# Reshaping a minibinder for an Aeromicrobium metallo-endopeptidase

The target is an ImmA/IrrE family metallo-endopeptidase from Aeromicrobium, and the binder is a 70-residue miniprotein.

Target sequence: MSTSSKPHPHPWAEWAKFPHIRIWWRHDLPDHVLGKTDGVRNVWHNIKALQVERRCSTRHEQEHILAGHDGCQEGRVEALIQWRAAKWLCPNPHDVADAIVWADGDLHLAADHLWLDMTRMEARLDRRFMHPAEARVIEKKCSEELHP

Starting binder sequence: MIEEYESPVIFFPNENGRPYLVPAFLDKNDNVILIKDGDPTPVEISLEEFAKKMGMTPEEAKKKLEKVKQ

Modelled complex:
């Protein structure tokens, strides 16, 4: 009965929490720009994005809005937002570790298994933001099962 | 900057735990245009077919789609 959020939650339903935000689809965004927001009223999504990219960029823009960002961010701030989106999309570090082991260390295959684009896959593993307990879970399983 | 297109989003039925997110637009002839993936040609279906897939009447479907300027 519950949601079909397992194994792959999709963030689109969370827009109900942001009734003030209008969603636009654009064909004229550069290919490497999956989405953007002004932080207060609008989100623009790249209409050419793949399904995984639509999933990931949706949460990415939601995290910018939750943080109160009203324009492009860069550096550590952008990295933190990427991590927050990745954490929401794949919260359980055991799922991350299992995917990496299943993929024999191939992060592209692991990302596909978790339904993450590579930006979020790499962000999910960002040691600057990951709780030490999560890092230990991932490192332990990978060291025991990937590199015996 | 090119003209912005506001669209409601619909989900196709869950496939392998991956509900696909598809923006939908109403054209001048009451056909529904779906942008399913990346760089593909848009898919066109009738309003009636769209409404059936969504489990609603064509009138309800049109109302939802009319919130979108194309």
């Amino acid at each position: 009965m519950s949601t079909s959020s397992k194994p792959h939650p999709h963030p689109w339903a969370e827009w109900a929490k942001f009734p003030h935000i209008r969603i636009w689809w654009r064909h004229d965004l550069p290919d490497h720009v999956l989405g953007k927001t002004d932080g207060v009223r609008n989100v623009w999504h790249n209409i050419k994005a793949l399904q995984v990219e639509r999933r990931c960029s949706t949460r990415h823009e939601q995290e910018h809005i939750l943080a109160g960002h009203d324009g492009c961010q860069e550096g550590r701030v952008e990295a933190l937002i990427q991590w927050r989106a990745a954490k929401w999309l794949c919260p359980n570090p055991h799922d991350v570790a299992d995917a990496i082991v299943w993929a024999d260390g191939d992060l592209h295959l692991a990302a596909d298994h978790l339904w993450l684009d590579m930006t979020r896959m790499e962000a999910r593993l960002d040691r600057r933001f990951m709780h030490p307990a999560e890092a230990r879970v991932i490192e332990k399983k990978c060291s025991e099962e990937l590199h015996p | 900057m090119i003209e912005e297109y506001e669209s409601p989003v619909i989900f196709f039925p869950n496939e392998n735990g991956r509900p696909y997110l598809v923006p939908a637009f109403l054209d001048k002839n009451d056909n529904v245009i779906l942008i399913k993936d990346g760089d593909p040609t848009p898919v066109e279906i009738s309003l009636e077919e769209f409404a059936k897939k969504m489990g609603m009447t064509p009138e309800e479907a049109k109302k939802k789609l009319e919130k979108v300027k194309q």

The site on the target includes a strand running from R22 to R26, an aromatic patch around H10, W12 and W25, a stretch from I47 to R55, and the end of a helix from D112 to W115. Every structure and binding outcome here is computed, and none is measured.

## E4P+N14H+I35V+G38I

Q: Binder E4 rests on target W24, I35 meets target I47 and R54, G38 pairs backbones with target A49, and N14 has no steady contact. How should E4P+N14H+I35V+G38I rank against the start in predicted binding?

A: Far below it, with no reliable pose. Proline may disturb the first strand, or isoleucine may not fit where glycine does, but the changes cannot be separated.

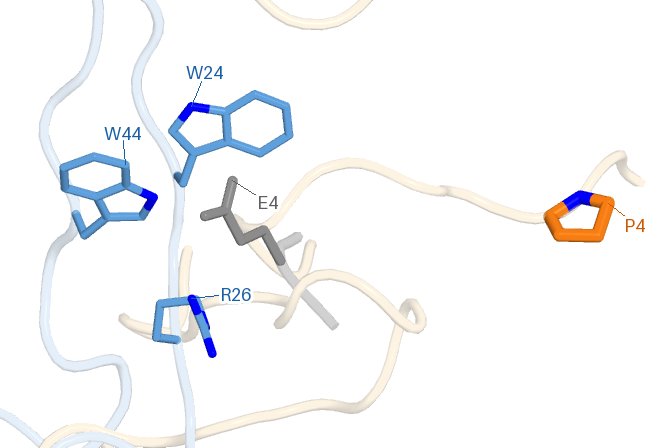
E4P is overlaid on the earlier pose, with the old side chain gray, the new one orange, and target W24, R26 and W44 blue. These views use one predicted model apiece and draw its polar contacts as dashes; the discussion ignores those that don't recur across predictions.

## F11Y+V22G

Q: Binder F11 lies against target H10 and W12, while V22 grazes target Q51 and R54. Is F11Y+V22G expected to enhance or reduce affinity?

A: It is expected to enhance it, and this becomes the best design so far. Y11 keeps the same aromatic partners, and G22 brushes target W25 and R54. The pose shifts: binder Y5 reaches target I47 and S7 hydrogen-bonds to target W25, though L21 leaves target H10 and W25. Removing the valine side chain may let the binder resettle.

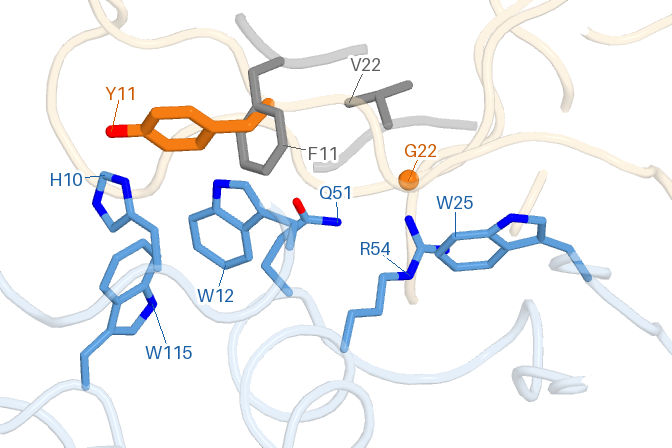
F11Y+V22G is shown with target H10, W12, W25, Q51 and R54.

## E6A+K36Y

Q: Binder E6 forms a salt bridge with target R22 and touches target W24, while K36 skims target I47 and R54. Would E6A+K36Y make predicted binding worse or better?

A: Neither, so it is not kept. A6 retains target W24, Y36 makes only glancing contact, and binder P19 gains a backbone hydrogen bond to target Q51. The salt bridge may be dispensable, or its loss may be offset.

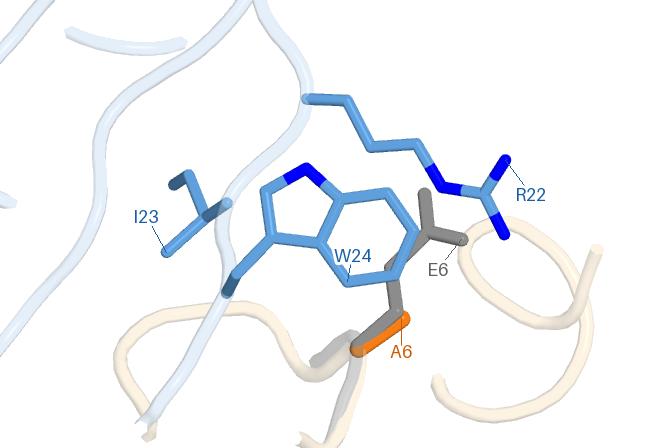
E6A is shown beside target R22, I23 and W24.

## I2Q+P19G

Q: Binder I2 hydrogen-bonds through its backbone to target H27, and P19 leans on target W115. Is I2Q+P19G predicted to bind more tightly or more loosely?

A: More tightly in the prediction, and both changes carry forward. Q2 only brushes target H27 here. G19 gives up the tryptophan contact and bonds through its backbone to target Q51, as binder L21 loses that bond. A more flexible loop may help.

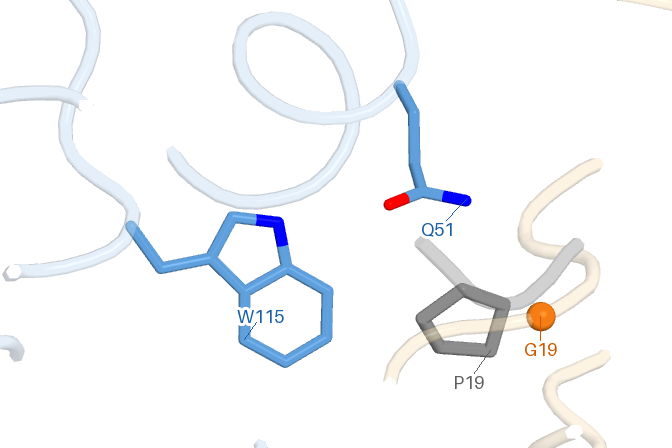
P19G is shown with target Q51 and W115.

## F12L+N16D+K36D+P42I

Q: Binder F12, N16 and P42 have no steady target contact, and K36 only skims target I47 and R54. What happens to modelled binding with F12L+N16D+K36D+P42I?

A: It improves, giving a new best design so far. D36 hydrogen-bonds to target Q51, and the backbone bond to that residue returns from binder G19 to L21. Aspartate is a good acceptor for a glutamine amide, which may explain the gain, though the other changes could act through the fold.

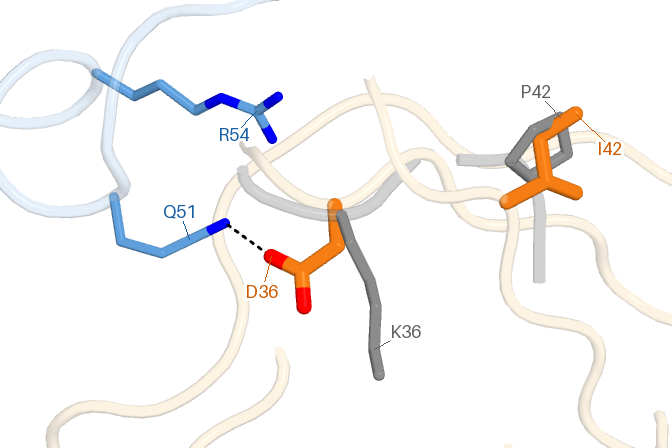
K36D and P42I are shown with target Q51 and R54.

## V9A+R18Y

Q: Binder V9 nestles against target W12 and W25. R18 lies on target W115 and hydrogen-bonds to the backbone of target D112 and H113. How does V9A+R18Y compare with the best design so far in predicted affinity?

A: It falls short. A9 scarcely reaches the tryptophans. Y18 keeps target H113 and W115 and adds H8, but loses D112. Thinner packing and poorer bonding at the helix end are both plausible costs.

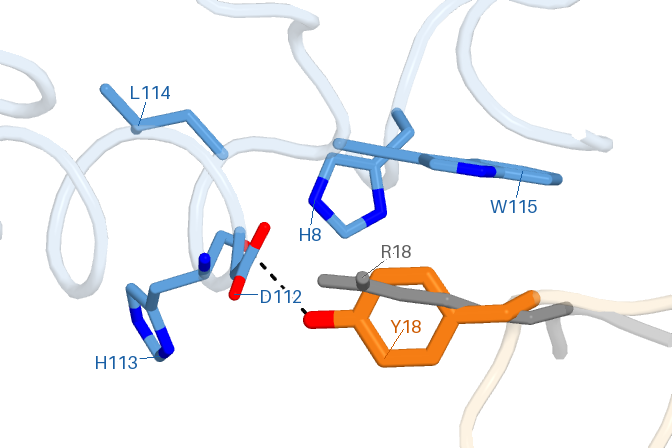
R18Y is shown with target H8, D112, H113 and W115.

## V9A+Y11L+R18Y+G22D

Q: Binder V9 and Y11 cover the target's aromatic patch, R18 holds its helix end, and G22 sits near target W25 and R54. Where should V9A+Y11L+R18Y+G22D rank in predicted binding?

A: Far below the best design so far, with no dependable pose. The drop exceeds that of V9A+R18Y, suggesting further harm from losing the ring at 11, putting a charge at 22, or both.

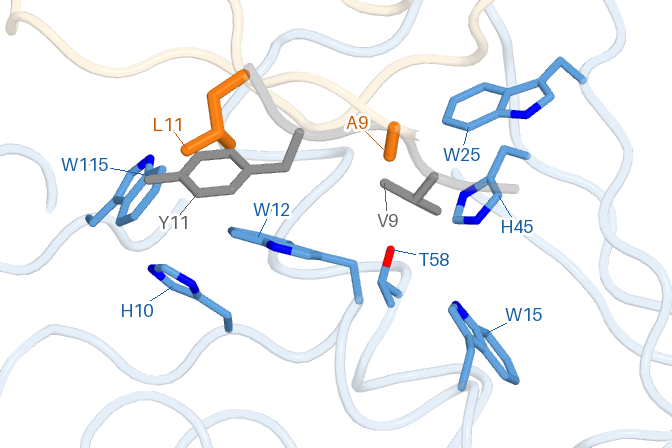
V9A and Y11L are overlaid on the earlier pose near target H10, W12 and W25.

## Y5R+D37M

Q: Binder Y5 pairs backbones with target W25 and touches target I47. D37 contacts target L50 and hydrogen-bonds to the backbone of target Q51. Is Y5R+D37M expected to raise or lower affinity?

A: It is expected to lower it sharply, and no clear binding arrangement emerges. Arginine may suit the hydrophobic target I47 poorly, and methionine cannot reproduce aspartate's hydrogen bond.

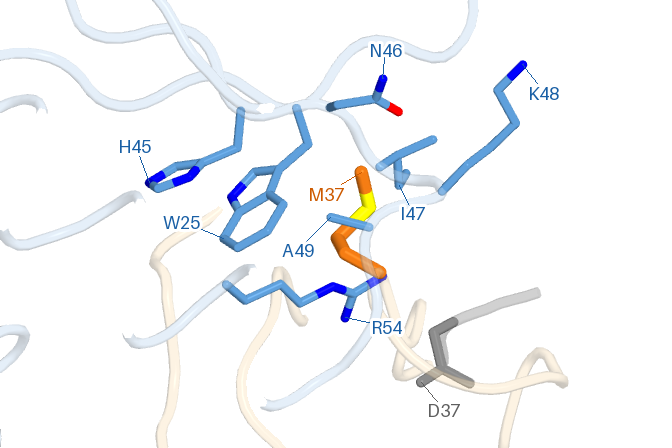
D37M is overlaid on the earlier pose near target I47, K48, A49 and R54.

## Y11T+P23I

Q: Binder Y11 rests on target H10 and W12, and P23 on target W25. Would Y11T+P23I make modelled binding worse or better?

A: Much worse, and the binder cannot be placed with confidence. Both changes trade a ring for a branched side chain, which may fit these flat aromatic surfaces less well.

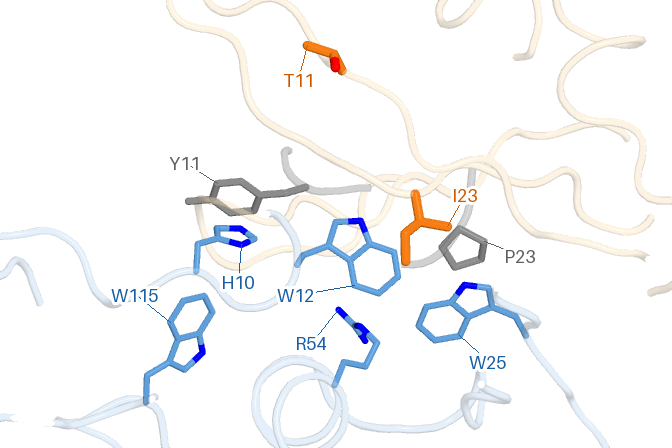
P23I and Y11T are shown with target H10, W12 and W25.

## E3D+E4K+L21M+P23M

Q: Binder E3 pairs backbones with target H27, and E4 forms a salt bridge with target R26. L21 sits against target W12 and R55, and P23 against target W25. Is E3D+E4K+L21M+P23M predicted to bind more tightly or more loosely?

A: Far more loosely in the prediction, with no trustworthy pose. Lysine may repel target R26, and replacing proline may loosen the binder's loop.

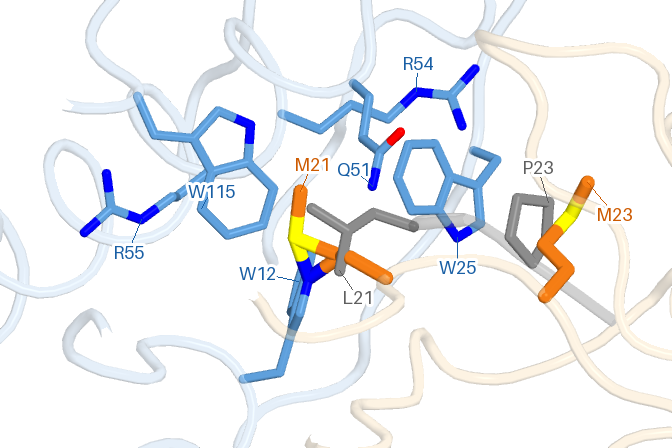
L21M and P23M are shown with target W12, W25, Q51, R54 and R55.

## Q2N+S7T

Q: In the best design so far, binder Q2 bonds through its backbone to target H27, and S7 to target I23 and W25. What happens to computed binding with Q2N+S7T?

A: It gets much weaker. Neither new residue holds a steady contact, the pose shifts, and binder E3 and Y5 lose their backbone pairing too. Threonine's extra methyl group may crowd the paired strands, although Q2N could contribute.

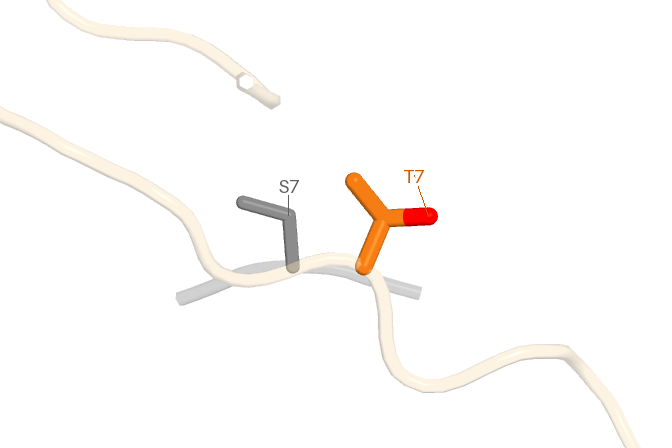
S7T is shown with the old binder overlaid on the new pose, and no target residue near enough to draw.

## E4D+Y5W+E6V+R18Q

Q: Binder E4 and E6 form salt bridges with target R26 and R22, Y5 pairs with target W25, and R18 holds the target's helix end. How does E4D+Y5W+E6V+R18Q compare in predicted affinity?

A: It falls far short of the best design so far. D4, W5 and V6 lose steady contact, and the neighbouring backbone pairing disappears. Q18 touches and hydrogen-bonds to target W115 but misses D112 and H113. The detached strand probably accounts for much of the drop.

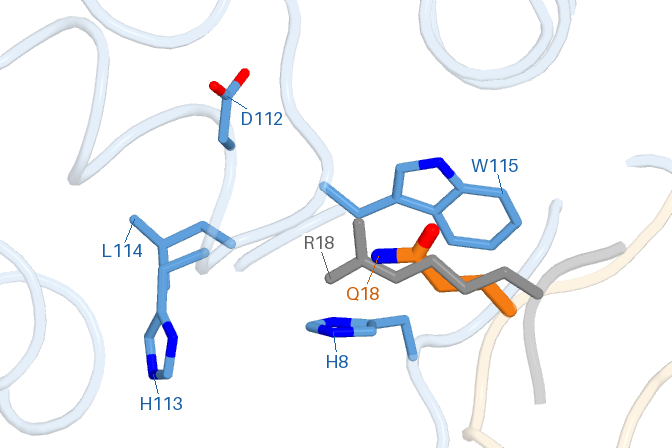
R18Q is shown with target D112, H113 and W115.

## Y11P+R18N+K53R+K64L

Q: Binder Y11 meets target H10 and W12, and R18 meets target D112, H113 and W115. K53 and K64, in the binder's helices, have no steady contact. How should Y11P+R18N+K53R+K64L rank in predicted binding?

A: Far below the best design so far, in a different pose. P11 keeps only target W12, and N18 has no lasting contact. Proline may distort the second strand, and asparagine is probably too short to replace arginine.

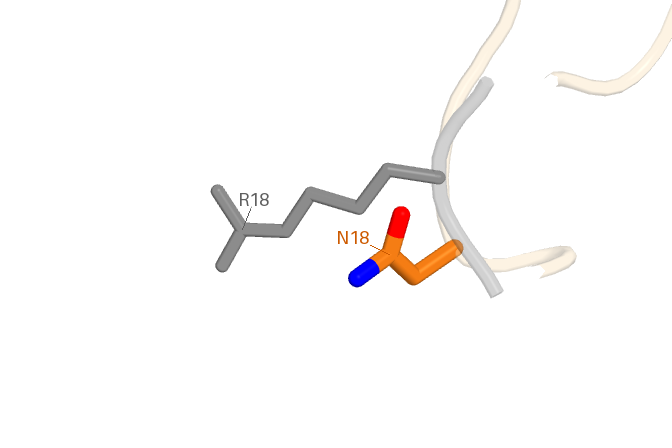
R18N is shown with the old binder overlaid on the new pose, and no target residue within drawing range.

## E3Y+R18E

Q: Binder E3 pairs backbones with target H27, while R18 bonds to the backbone of target D112 and H113. Is E3Y+R18E expected to enhance or reduce affinity?

A: It is expected to reduce it greatly. Y3 lies against target W24, R26 and W44, hydrogen-bonding to the last, but E18 loses steady contact. Glutamate cannot donate hydrogen bonds to backbone carbonyls, a loss that may outweigh anything tyrosine adds.

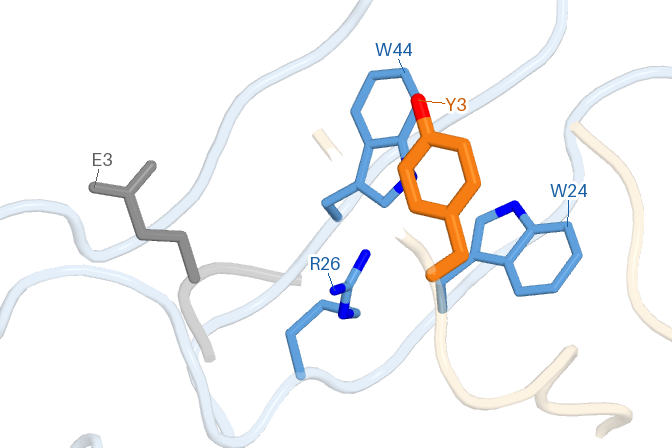
E3Y is shown near target W24, R26 and W44, with the old binder overlaid on the new pose.

## E6M+R18G+L21A+I35M

Q: Binder E6 contacts target R22 and W24, R18 the target's helix end, L21 target W12 and R55, and I35 target I47. Would E6M+R18G+L21A+I35M make predicted binding worse or better?

A: Worse. M6 loses the salt bridge, G18 only grazes target W115, and A21 loses target R55, while M35 keeps its partners. The trimmed side chains likely cost more than is recovered elsewhere, including a new salt bridge from binder D39 to target K48.

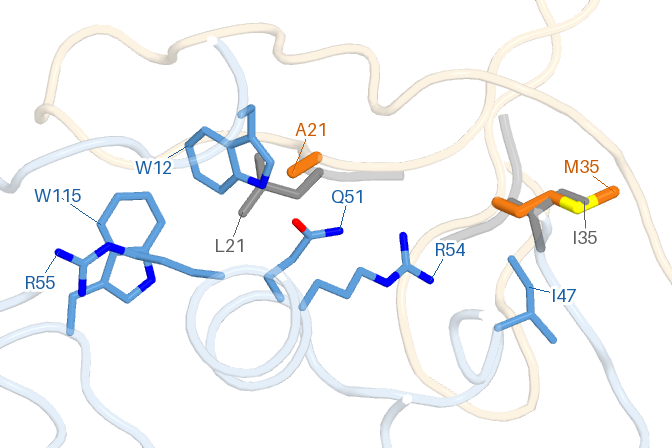
L21A and I35M are shown with target W12, I47, Q51, R54 and R55.

## V9A+G19Y

Q: Binder V9 tucks against target W12 and W25, and G19 lightly touches target Q51. What happens to modelled binding with V9A+G19Y?

A: It weakens greatly, leaving no reliable pose. Alanine probably underfills the aromatic patch again, and tyrosine may be too bulky for the loop at 19.

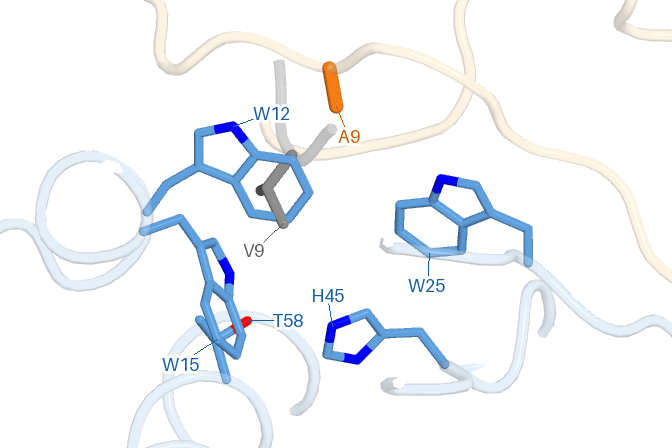
V9A is shown with target W12, W15 and W25.

## I35Y+D36V

Q: Binder I35 touches target I47 and bonds through its backbone to target R54, while D36 hydrogen-bonds to target Q51. How does I35Y+D36V compare with the best design so far in predicted affinity?

A: It falls short. Y35 keeps those partners and adds target H27, V36 makes backbone bonds to target Q51 and R54, and binder Y5 loses target I47. That loss or the missing aspartate may matter, but the contacts give no clear explanation.

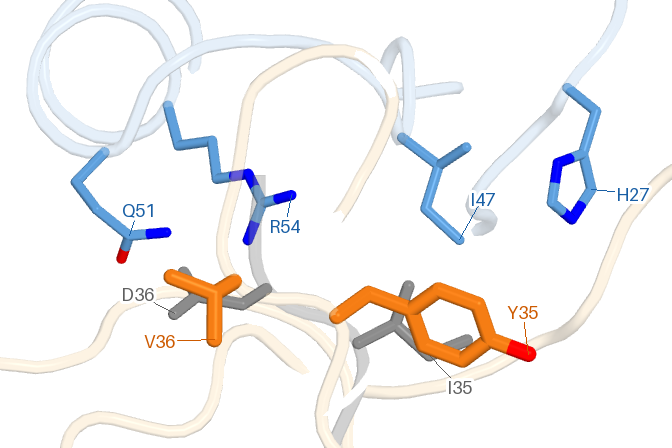
I35Y+D36V is shown with target H27, I47, Q51 and R54.

## The final design and what the target favors

The overall best is the design reached with F12L+N16D+K36D+P42I, which also carries F11Y+V22G and I2Q+P19G. It is predicted to bind far better than the start, with a confidently modelled interface.

Final binder sequence: MQEEYESPVIYLPNEDGRGYLGPAFLDKNDNVILIDDGDPTIVEISLEEFAKKMGMTPEEAKKKLEKVKQ

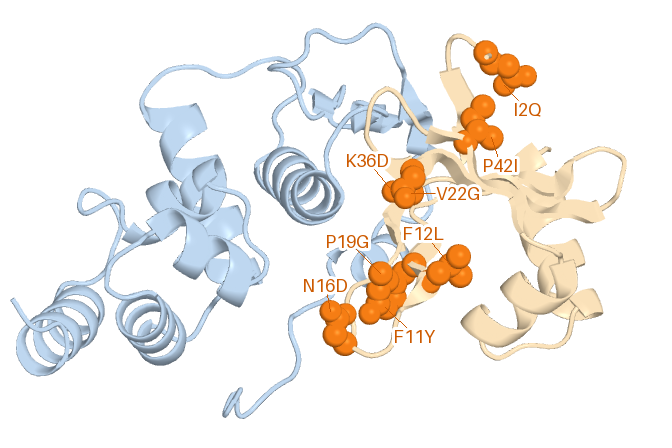
The final complex shows the target in pale blue and the binder in pale orange, with side chains that differ from the start as orange spheres.

Every variant combines changes, so preferences at single positions are inferences. The predictions favor binder residues 3 to 7 pairing their backbone with target I23, W25 and H27. That segment does best with glutamate at 4 facing target R26, tyrosine at 5 against target I47, and a small serine at 7. The salt bridge from binder E6 appears more negotiable.

Over the target's aromatic patch, the predictions favor valine at binder position 9, an aromatic ring at 11, leucine at 21 and proline at 23. They favor glycine at 19 and 22, a hydrophobic residue at 35, and aspartates at 36 and 37 beside target Q51. Arginine at 18 seems suited to lying on target W115 while reaching the backbone of D112 and H113, and every variant that replaces it ranks lower.

The predictions argue against disturbing the paired strand, placing positive charge opposite target R26, shrinking the side chains on the aromatic patch, and adding bulk or charge at the binder's glycines 19 and 22.